The starting design is a 126-residue nanobody that sits against helices of its target, an Hpt domain-containing protein from Clostridia.

Target sequence: MERFMGNEALLERMLKKFTQSNVQETLEEAVKNQDSKAALEASHTLKGMTANLSMSELTGLYTRQVEFLRSEDEESAFGLMEEITEEYQRMVQKILDTPW

Starting nanobody: EVQLVESGGGLVQPGGSLRLSCAASGFIFKIYDMYWVRQAPGKGLEWVATITYNGKNKYYVDSVKGRFTISRDNAKKSLYLQMNSLRAEDTAVYYCAKPAEVLGEPTRDVEDLQYRGQGTLVTVSS

The predicted pose of the binder on its target:
């Protein structure tokens, strides 16, 4: 699959921007404060960001979390945070360790 | 690394029962809809049953409705298939299966189920 001669440079920029984003911190703060509206907005944003970067496990986690929040099932939505935090950190570390 | 390990197959007479189990690891089990598929001798894969990630919805191919029950235990990362009133045409290798990514709704298309275990053989014979 060849998208651009500079496809690697574009991907690198998008992935670095992802690691610099504060949206995961916003999600974590919203969950700490039990602010379901803020959590839904952050989770939905992260679903879109990670889908665009083909991060299937993170996208799956945020997809289910958004579904739970939209159905007003806060306990299930917030119950995903351990897995979300672990997978988010794994992906950020993987990006940081990637030689470009 | 995704691993799905099926067990519980065997030889059983028509009208008998078997319970299949699938142990899952290497992925976040509780967010995936899970599937049983089977392959009869000399045939392609056939979708058999689906259970949604939260266990609330279950779907079956018509030929097994009323006889098979799919279930899951997310705490144990396990999937099950209770098979009652078994018939000769149920003879197959049964596979636990999942898609590569979370889907918006369950699929019946076995081509969407990229991960499968080694399978467990069920033989229904007189």
């Amino acid at each position: 699959m060849e998208r651009f001669m500079g496809n690697e440079a574009l991907l690198e920029r998008m992935l670095k921007k992802f690691t610099q984003s504060n949206v995961q911190e916003t999600l974590e703060e919203a969950v700490k404060n039990q602010d379901s509206k803020a959590a839904l907005e952050a989770s939905h944003t992260l679903k879109g960001m990670t889908a665009n970067l083909s991060m299937s496990e993170l996208t799956g986690l945020y997809t289910r979390q958004v579904e739970f929040l939209r159905s007003e099932d806060e306990e299930s939505a917030f119950g995903l945070m351990e897995e979300i935090t672990e997978e988010y950190q794994r992906m950020v570390q993987k990006i940081l360790d990637t030689p470009w | 690394e995704v691993q799905l390990v099926e067990s519980g197959g065997g030889l059983v007479q028509p009208g008998g029962s078997l319970r299949l189990s699938c142990a899952a690891s290497g992925f976040i089990f509780k967010i995936y809809d899970m599937y049983w598929v089977r392959q009869a001798p000399g045939k392609g894969l056939e979708w058999v049953a689906t259970i949604t990630y939260n266990g609330k919805n279950k779907y079956y191919v018509d030929s097994v409705k009323g006889r098979f029950t799919i279930s899951r235990d997310n705490a144990k990362k396990s999937l099950y298939l209770q098979m009652n009133s078994l018939r000769a045409e149920d003879t197959a290798v049964y596979y636990c299966a999942k898609p590569a990514e979370v889907l918006g709704e369950p699929t019946r298309d076995v081509e969407d189920l990229q991960y499968r275990g080694q399978g467990t053989l069920v033989t229904v014979s007189s």

Every structure and effect on binding described here comes from computation, not experiment. Numbering is sequential along each chain and follows no antibody scheme.

In CDR1, Ile28 and Ile31 rest on the target's Leu61, while Lys30, Tyr32 and Asp33 pair with its Glu83, Glu57 and Arg64, respectively. Tyr53 of CDR2 meets the target's Arg64, Glu67 and Phe68, and Glu101 and Val102 of CDR3 reach its Ser56 and Gly60. Each variant mutates the best nanobody so far, called the parent.

## Ile28Tyr

Problem: Ile28 touches the target's Leu61. Does Ile28Tyr disrupt association?

Solution: No, predicted association is promoted, and this variant becomes the parent. Tyr28 keeps that contact, spreads across the target's Glu57, Glu83 and Glu87, and hydrogen-bonds to Glu87. The binder's Lys30 and Val102 also gain packing. The ring probably supplies reach, and its hydroxyl a partner for the carboxylate.

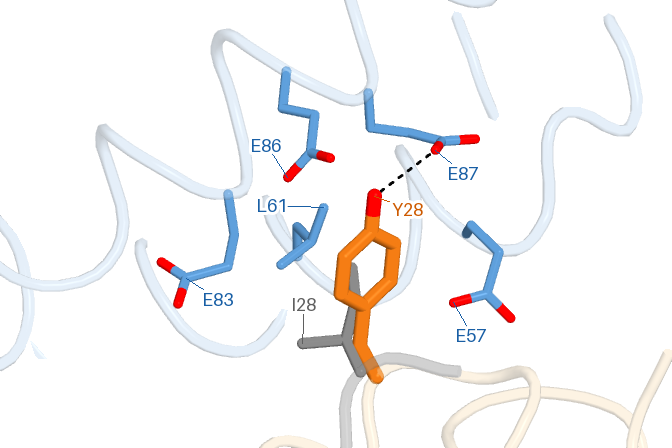
Ile28Tyr, with the old side chain gray and the new orange, beside target Glu57, Leu61, Glu83 and Glu87 in blue. Here and below, any dashes link polar atoms that lie close in one sampled model; the discussion ignores those that don't recur across predictions.

## Leu103Phe

Problem: Leu103, in CDR3, only grazes the target's Arg64. Does Leu103Phe improve complementarity?

Solution: No, predicted binding worsens sharply. The variant cannot be placed reliably on the target, and leucine's marginal contact does not explain why.

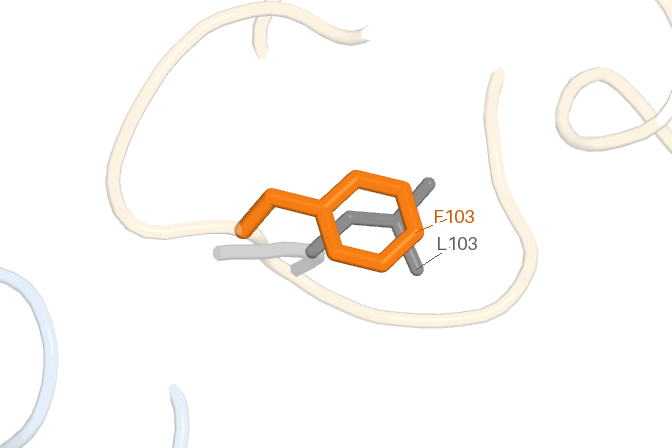
Leu103Phe, with no target residue near enough to draw.

## Val102Leu

Problem: Val102 lies against the target's Gly60 and Arg64. What is the expected outcome of Val102Leu?

Solution: Binding is likely much impaired relative to the parent, and the pose is uncertain. Glycine lets a neighbour come close to the helix, so there may be room for valine but not the longer leucine.

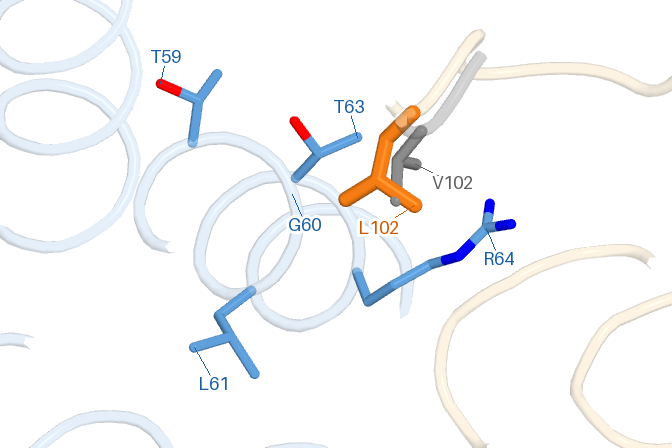
Val102Leu laid onto the parent's pose, with target Gly60, Thr63 and Arg64.

## Tyr53Asp

Problem: Tyr53 rests against the target's Arg64 and Phe68. Should I expect Tyr53Asp to leave binding intact, or change it?

Solution: Expect a large change for the worse, with no dependable pose. Although aspartate could in principle pair with arginine, it probably cannot replace the ring's broad packing surface.

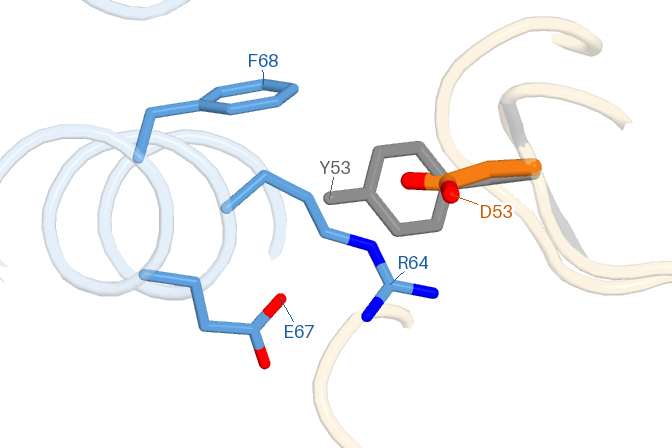
Tyr53Asp laid onto the parent's pose, with target Arg64, Glu67 and Phe68.

## Tyr32Pro

Problem: Tyr32 hydrogen-bonds to the target's Glu57. Does Tyr32Pro disrupt association?

Solution: Yes, predicted association is severely disrupted, leaving the binder's placement in doubt. Proline cannot donate that hydrogen bond, and its constrained backbone may distort CDR1.

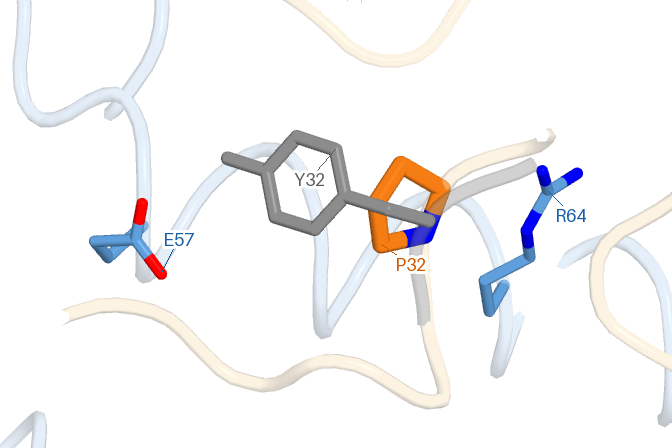
Tyr32Pro, with target Glu57 and Arg64.

## Tyr53Thr

Problem: The parent's Tyr53 ring covers the target's Arg64 and Phe68. Does Tyr53Thr improve the fit?

Solution: No, modelled binding is far worse, and no trustworthy arrangement emerges. Threonine retains a hydroxyl but is probably too short to span the same surface.

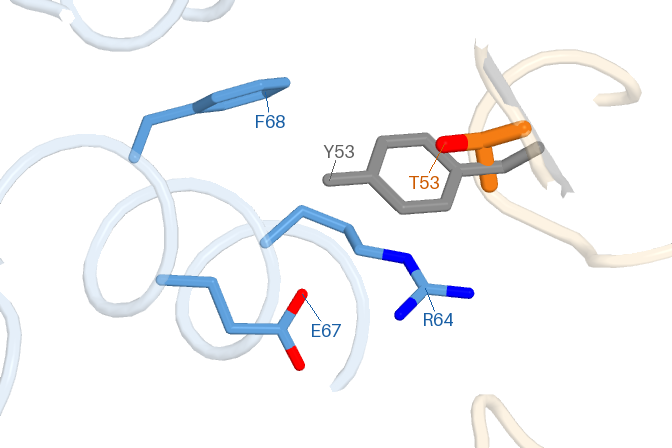
Tyr53Thr laid onto the parent's pose, with target Arg64, Glu67 and Phe68.

## Tyr28Leu

Problem: Tyr28 touches the target's Leu61 and nearby glutamates, hydrogen-bonding to Glu87. How is Tyr28Leu expected to compare with the parent?

Solution: Binding is likely much impaired, and the new contacts cannot be assigned with confidence. Leucine has neither a flat ring nor a polar tip, which this partly acidic patch seems to favor.

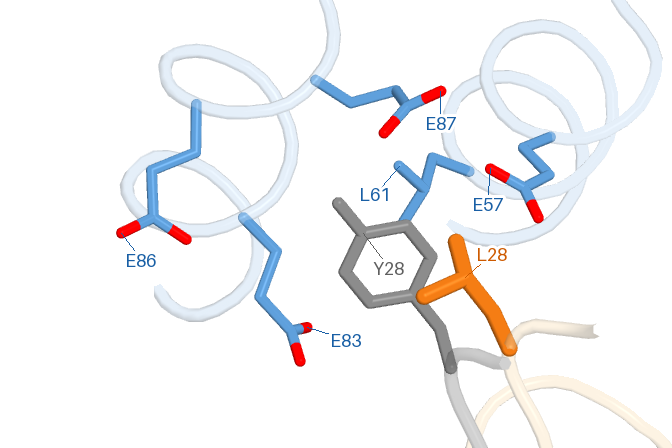
Tyr28Leu, with target Glu57, Leu61, Glu83 and Glu87.

## Leu103Tyr

Problem: Leu103 makes only glancing contact with the target's Arg64. Should I expect Leu103Tyr to leave binding intact, or change it?

Solution: Expect it to stay about intact, so the parent is retained. Tyr103 likewise just brushes Arg64, while the binder's Val102 gains contact with the target's Thr63. The contacts do not explain why tyrosine is tolerated when phenylalanine is not.

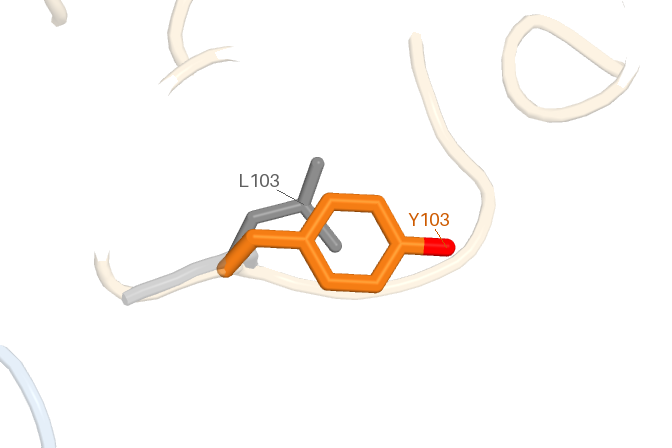
Leu103Tyr, with no target residue near enough to draw.

## Lys30Leu

Problem: Lys30 lies against the target's Glu83 and forms a salt bridge with it. Does Lys30Leu disrupt association?

Solution: No, predicted association is strongly promoted, and this variant becomes the parent. Leu30 still touches the target's Glu83 and adds Leu80. The binder's Tyr32 regains packing against target Glu57, and its Glu101 regains a hydrogen bond to target Ser56. Covering a nonpolar patch may be worth more than a salt bridge that competes with water.

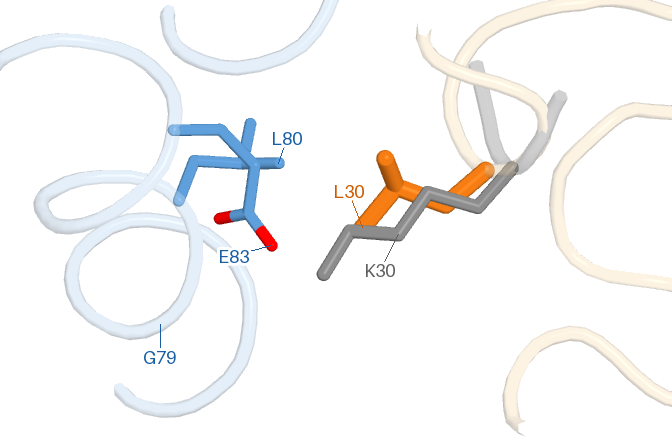
Lys30Leu, with target Gly79, Leu80 and Glu83.

## Ile31Glu

Problem: Ile31 nestles among the target's Gly60, Leu61 and Arg64, with a backbone hydrogen bond to Arg64. Does Ile31Glu improve complementarity?

Solution: No, computed binding worsens greatly, and the pose is unresolved. Even with arginine nearby, burying a carboxylate against this largely nonpolar surface is probably costly.

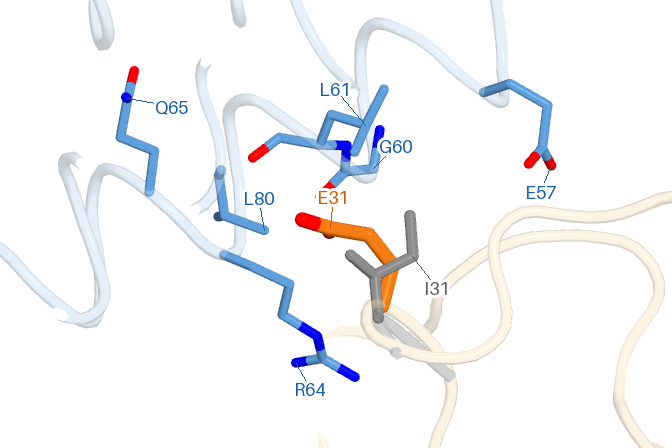
Ile31Glu laid onto the parent's pose, with target Gly60, Leu61 and Arg64.

## Tyr53Arg

Problem: In this parent, Tyr53 contacts the target's Arg64 and Phe68 and hydrogen-bonds to its Glu67. What is the expected outcome of Tyr53Arg?

Solution: Binding is likely far weaker than the parent's, with no reliable placement. Arginine might suit Glu67, but it gives up the aromatic ring and may repel the target's Arg64.

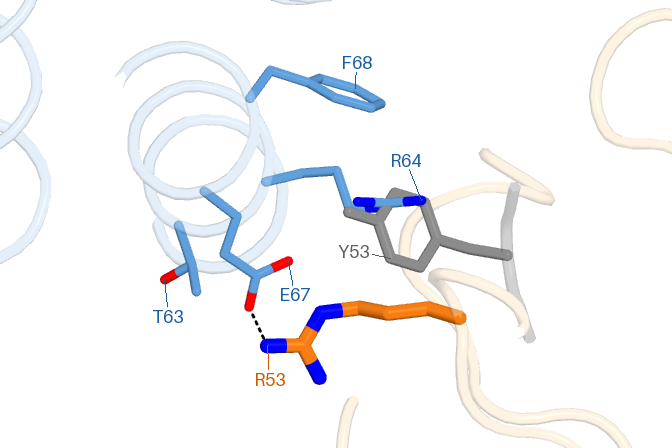
Tyr53Arg, with target Thr63, Arg64, Glu67 and Phe68.

## Tyr28Arg

Problem: Tyr28 sits among the target's Glu57, Leu61, Glu83 and Glu87. Should I expect Tyr28Arg to preserve binding, or change it?

Solution: Expect a change much for the worse, with the complex poorly defined. Positive charge alone seems insufficient here, perhaps because a flexible chain cannot reproduce the ring's fit over Leu61.

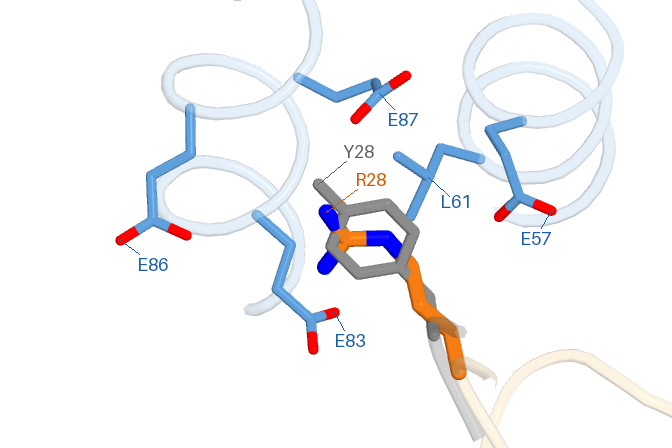
Tyr28Arg, with target Glu57, Leu61, Glu83 and Glu87.

## Ile31Leu

Problem: Ile31 fits against the target's Gly60, Leu61 and Arg64. Does Ile31Leu disrupt association?

Solution: Yes, modelled association is badly disrupted, and no convincing pose remains. Leucine matches isoleucine in size and nonpolar character but branches farther from the backbone, suggesting that this site also selects for shape.

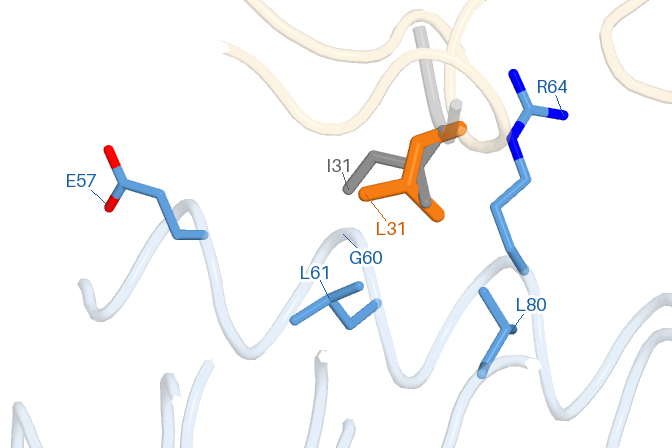
Ile31Leu, with target Gly60, Leu61, Arg64 and Leu80.

## Gly104Glu

Problem: Gly104, in CDR3, scarcely reaches the target's Glu67. Does Gly104Glu improve complementarity?

Solution: Yes, predicted binding improves, and this variant becomes the parent. Glu104 forms a salt bridge with the target's Lys47 and leans on its Thr63, while the binder's Leu103 gains a backbone hydrogen bond to target Arg64. Reaching a previously unused positive charge probably helps anchor the loop.

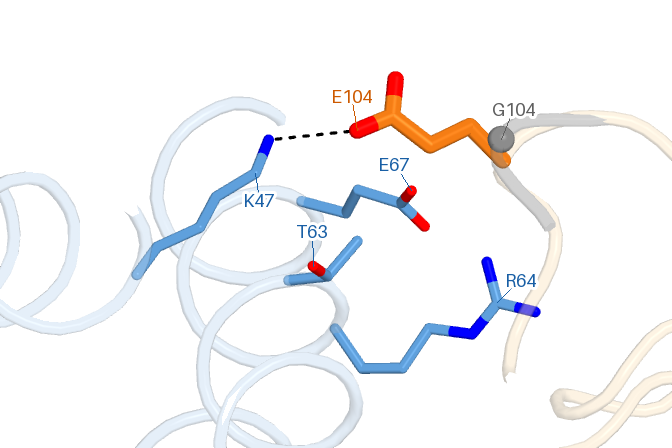
Gly104Glu, with target Lys47, Thr63, Arg64 and Glu67.

## Ala100Lys

Problem: Ala100, in CDR3, only skims the target's Glu57. How is Ala100Lys expected to compare with the parent?

Solution: Binding is likely comparable, and the mutation is not carried forward. Lys100 makes no lasting contact with the target, so it may point into solvent instead of pairing with the glutamate.

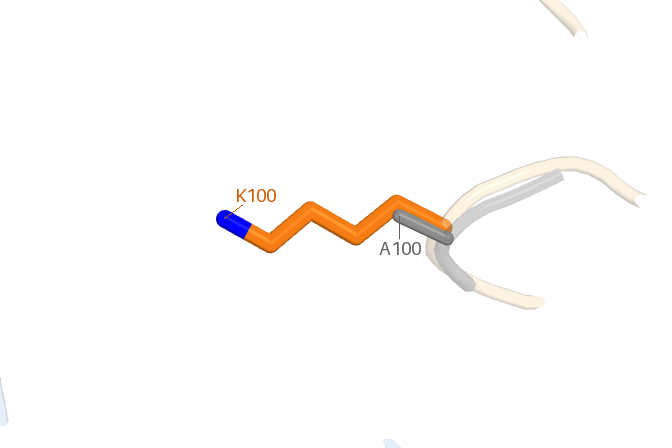
Ala100Lys, with no target residue near enough to draw.

## Tyr28His

Problem: Tyr28 lies across the target's Glu57, Leu61, Glu83 and Glu87, hydrogen-bonding to Glu87. Should I expect Tyr28His to leave binding intact, or change it?

Solution: Expect a change for the worse. His28 hydrogen-bonds to both Glu83 and Glu87 and keeps most of the packing, but loses that against Glu87. The extra polar contact apparently does not make up for the smaller ring.

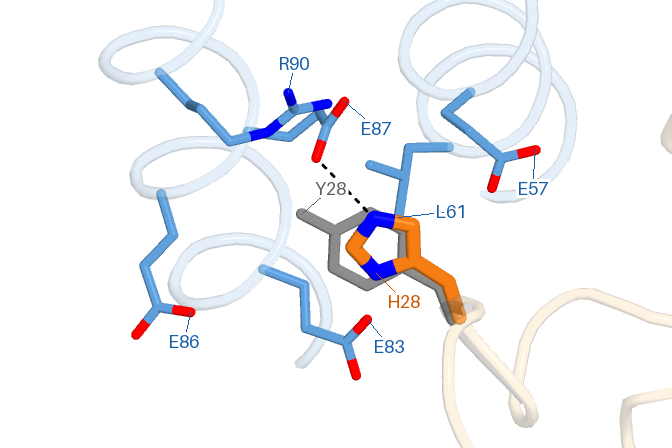
Tyr28His, with target Glu57, Leu61, Glu83 and Glu87.

## Glu101Asp

Problem: Glu101 hydrogen-bonds to the target's Ser56. Does Glu101Asp disrupt association?

Solution: Yes, predicted association is weakened. Asp101 keeps the hydrogen bond, but the binder's Tyr32 loses its packing against target Glu57. The shorter side chain may force the loops to shift to reach the serine.

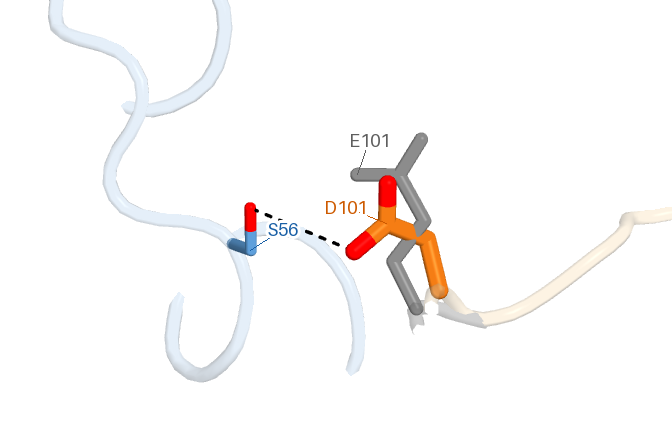
Glu101Asp, with target Ser56.

## Tyr53Trp

Problem: Tyr53 rests on the target's Arg64 and Phe68 and hydrogen-bonds to its Glu67. Does Tyr53Trp improve complementarity?

Solution: No, computed binding worsens greatly. Trp53 still contacts Arg64 and Phe68 but lacks the hydrogen bond, and the binder's Leu30 loses touch with target Leu80. The bulkier ring may tilt the nanobody out of position.

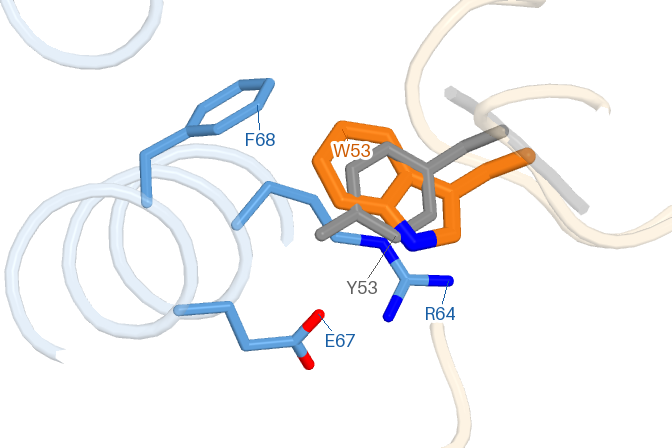
Tyr53Trp, with target Arg64, Glu67 and Phe68.

## What the target wants

The best design of the series combines Ile28Tyr, Lys30Leu and Gly104Glu. It is predicted to bind far better than the start, and its interface is modelled with confidence.

Final nanobody: EVQLVESGGGLVQPGGSLRLSCAASGFYFLIYDMYWVRQAPGKGLEWVATITYNGKNKYYVDSVKGRFTISRDNAKKSLYLQMNSLRAEDTAVYYCAKPAEVLEEPTRDVEDLQYRGQGTLVTVSS

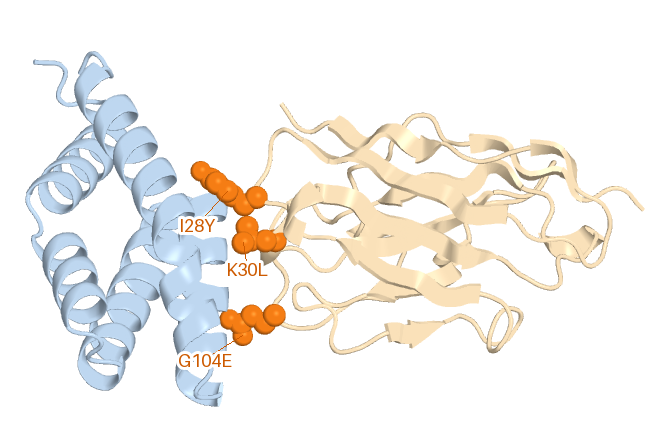
The whole final complex, with the target pale blue, the binder pale orange and the side chains of binder Tyr28, Leu30 and Glu104 as orange spheres.

In CDR1, the predictions favor tyrosine at 28, whose ring and hydroxyl span the target's Leu61 and Glu87, and nonpolar leucine at 30 against the target's Leu80. They also favor isoleucine at 31 over the target's Gly60 and Leu61, and tyrosine at 32 for its Glu57. The binder's Asp33 pairs with target Arg64, though no variant tests it.

In CDR2, they favor tyrosine at 53, which combines aromatic packing with a hydrogen bond to the target's Glu67. In CDR3, they favor compact valine at 102, with glutamates at 101 and 104 to reach the target's Ser56 and Lys47.

The predictions disfavor proline at binder position 32, phenylalanine at 103, and charged replacements at 28, 31 or 53, even beside an opposite charge. Lysine at 100 and tyrosine at 103 bring no expected gain. Seemingly conservative mutations such as Ile31Leu, Val102Leu, Glu101Asp and Tyr53Trp also weaken predicted binding, so this surface appears to demand matching shape and reach as well as matching chemistry.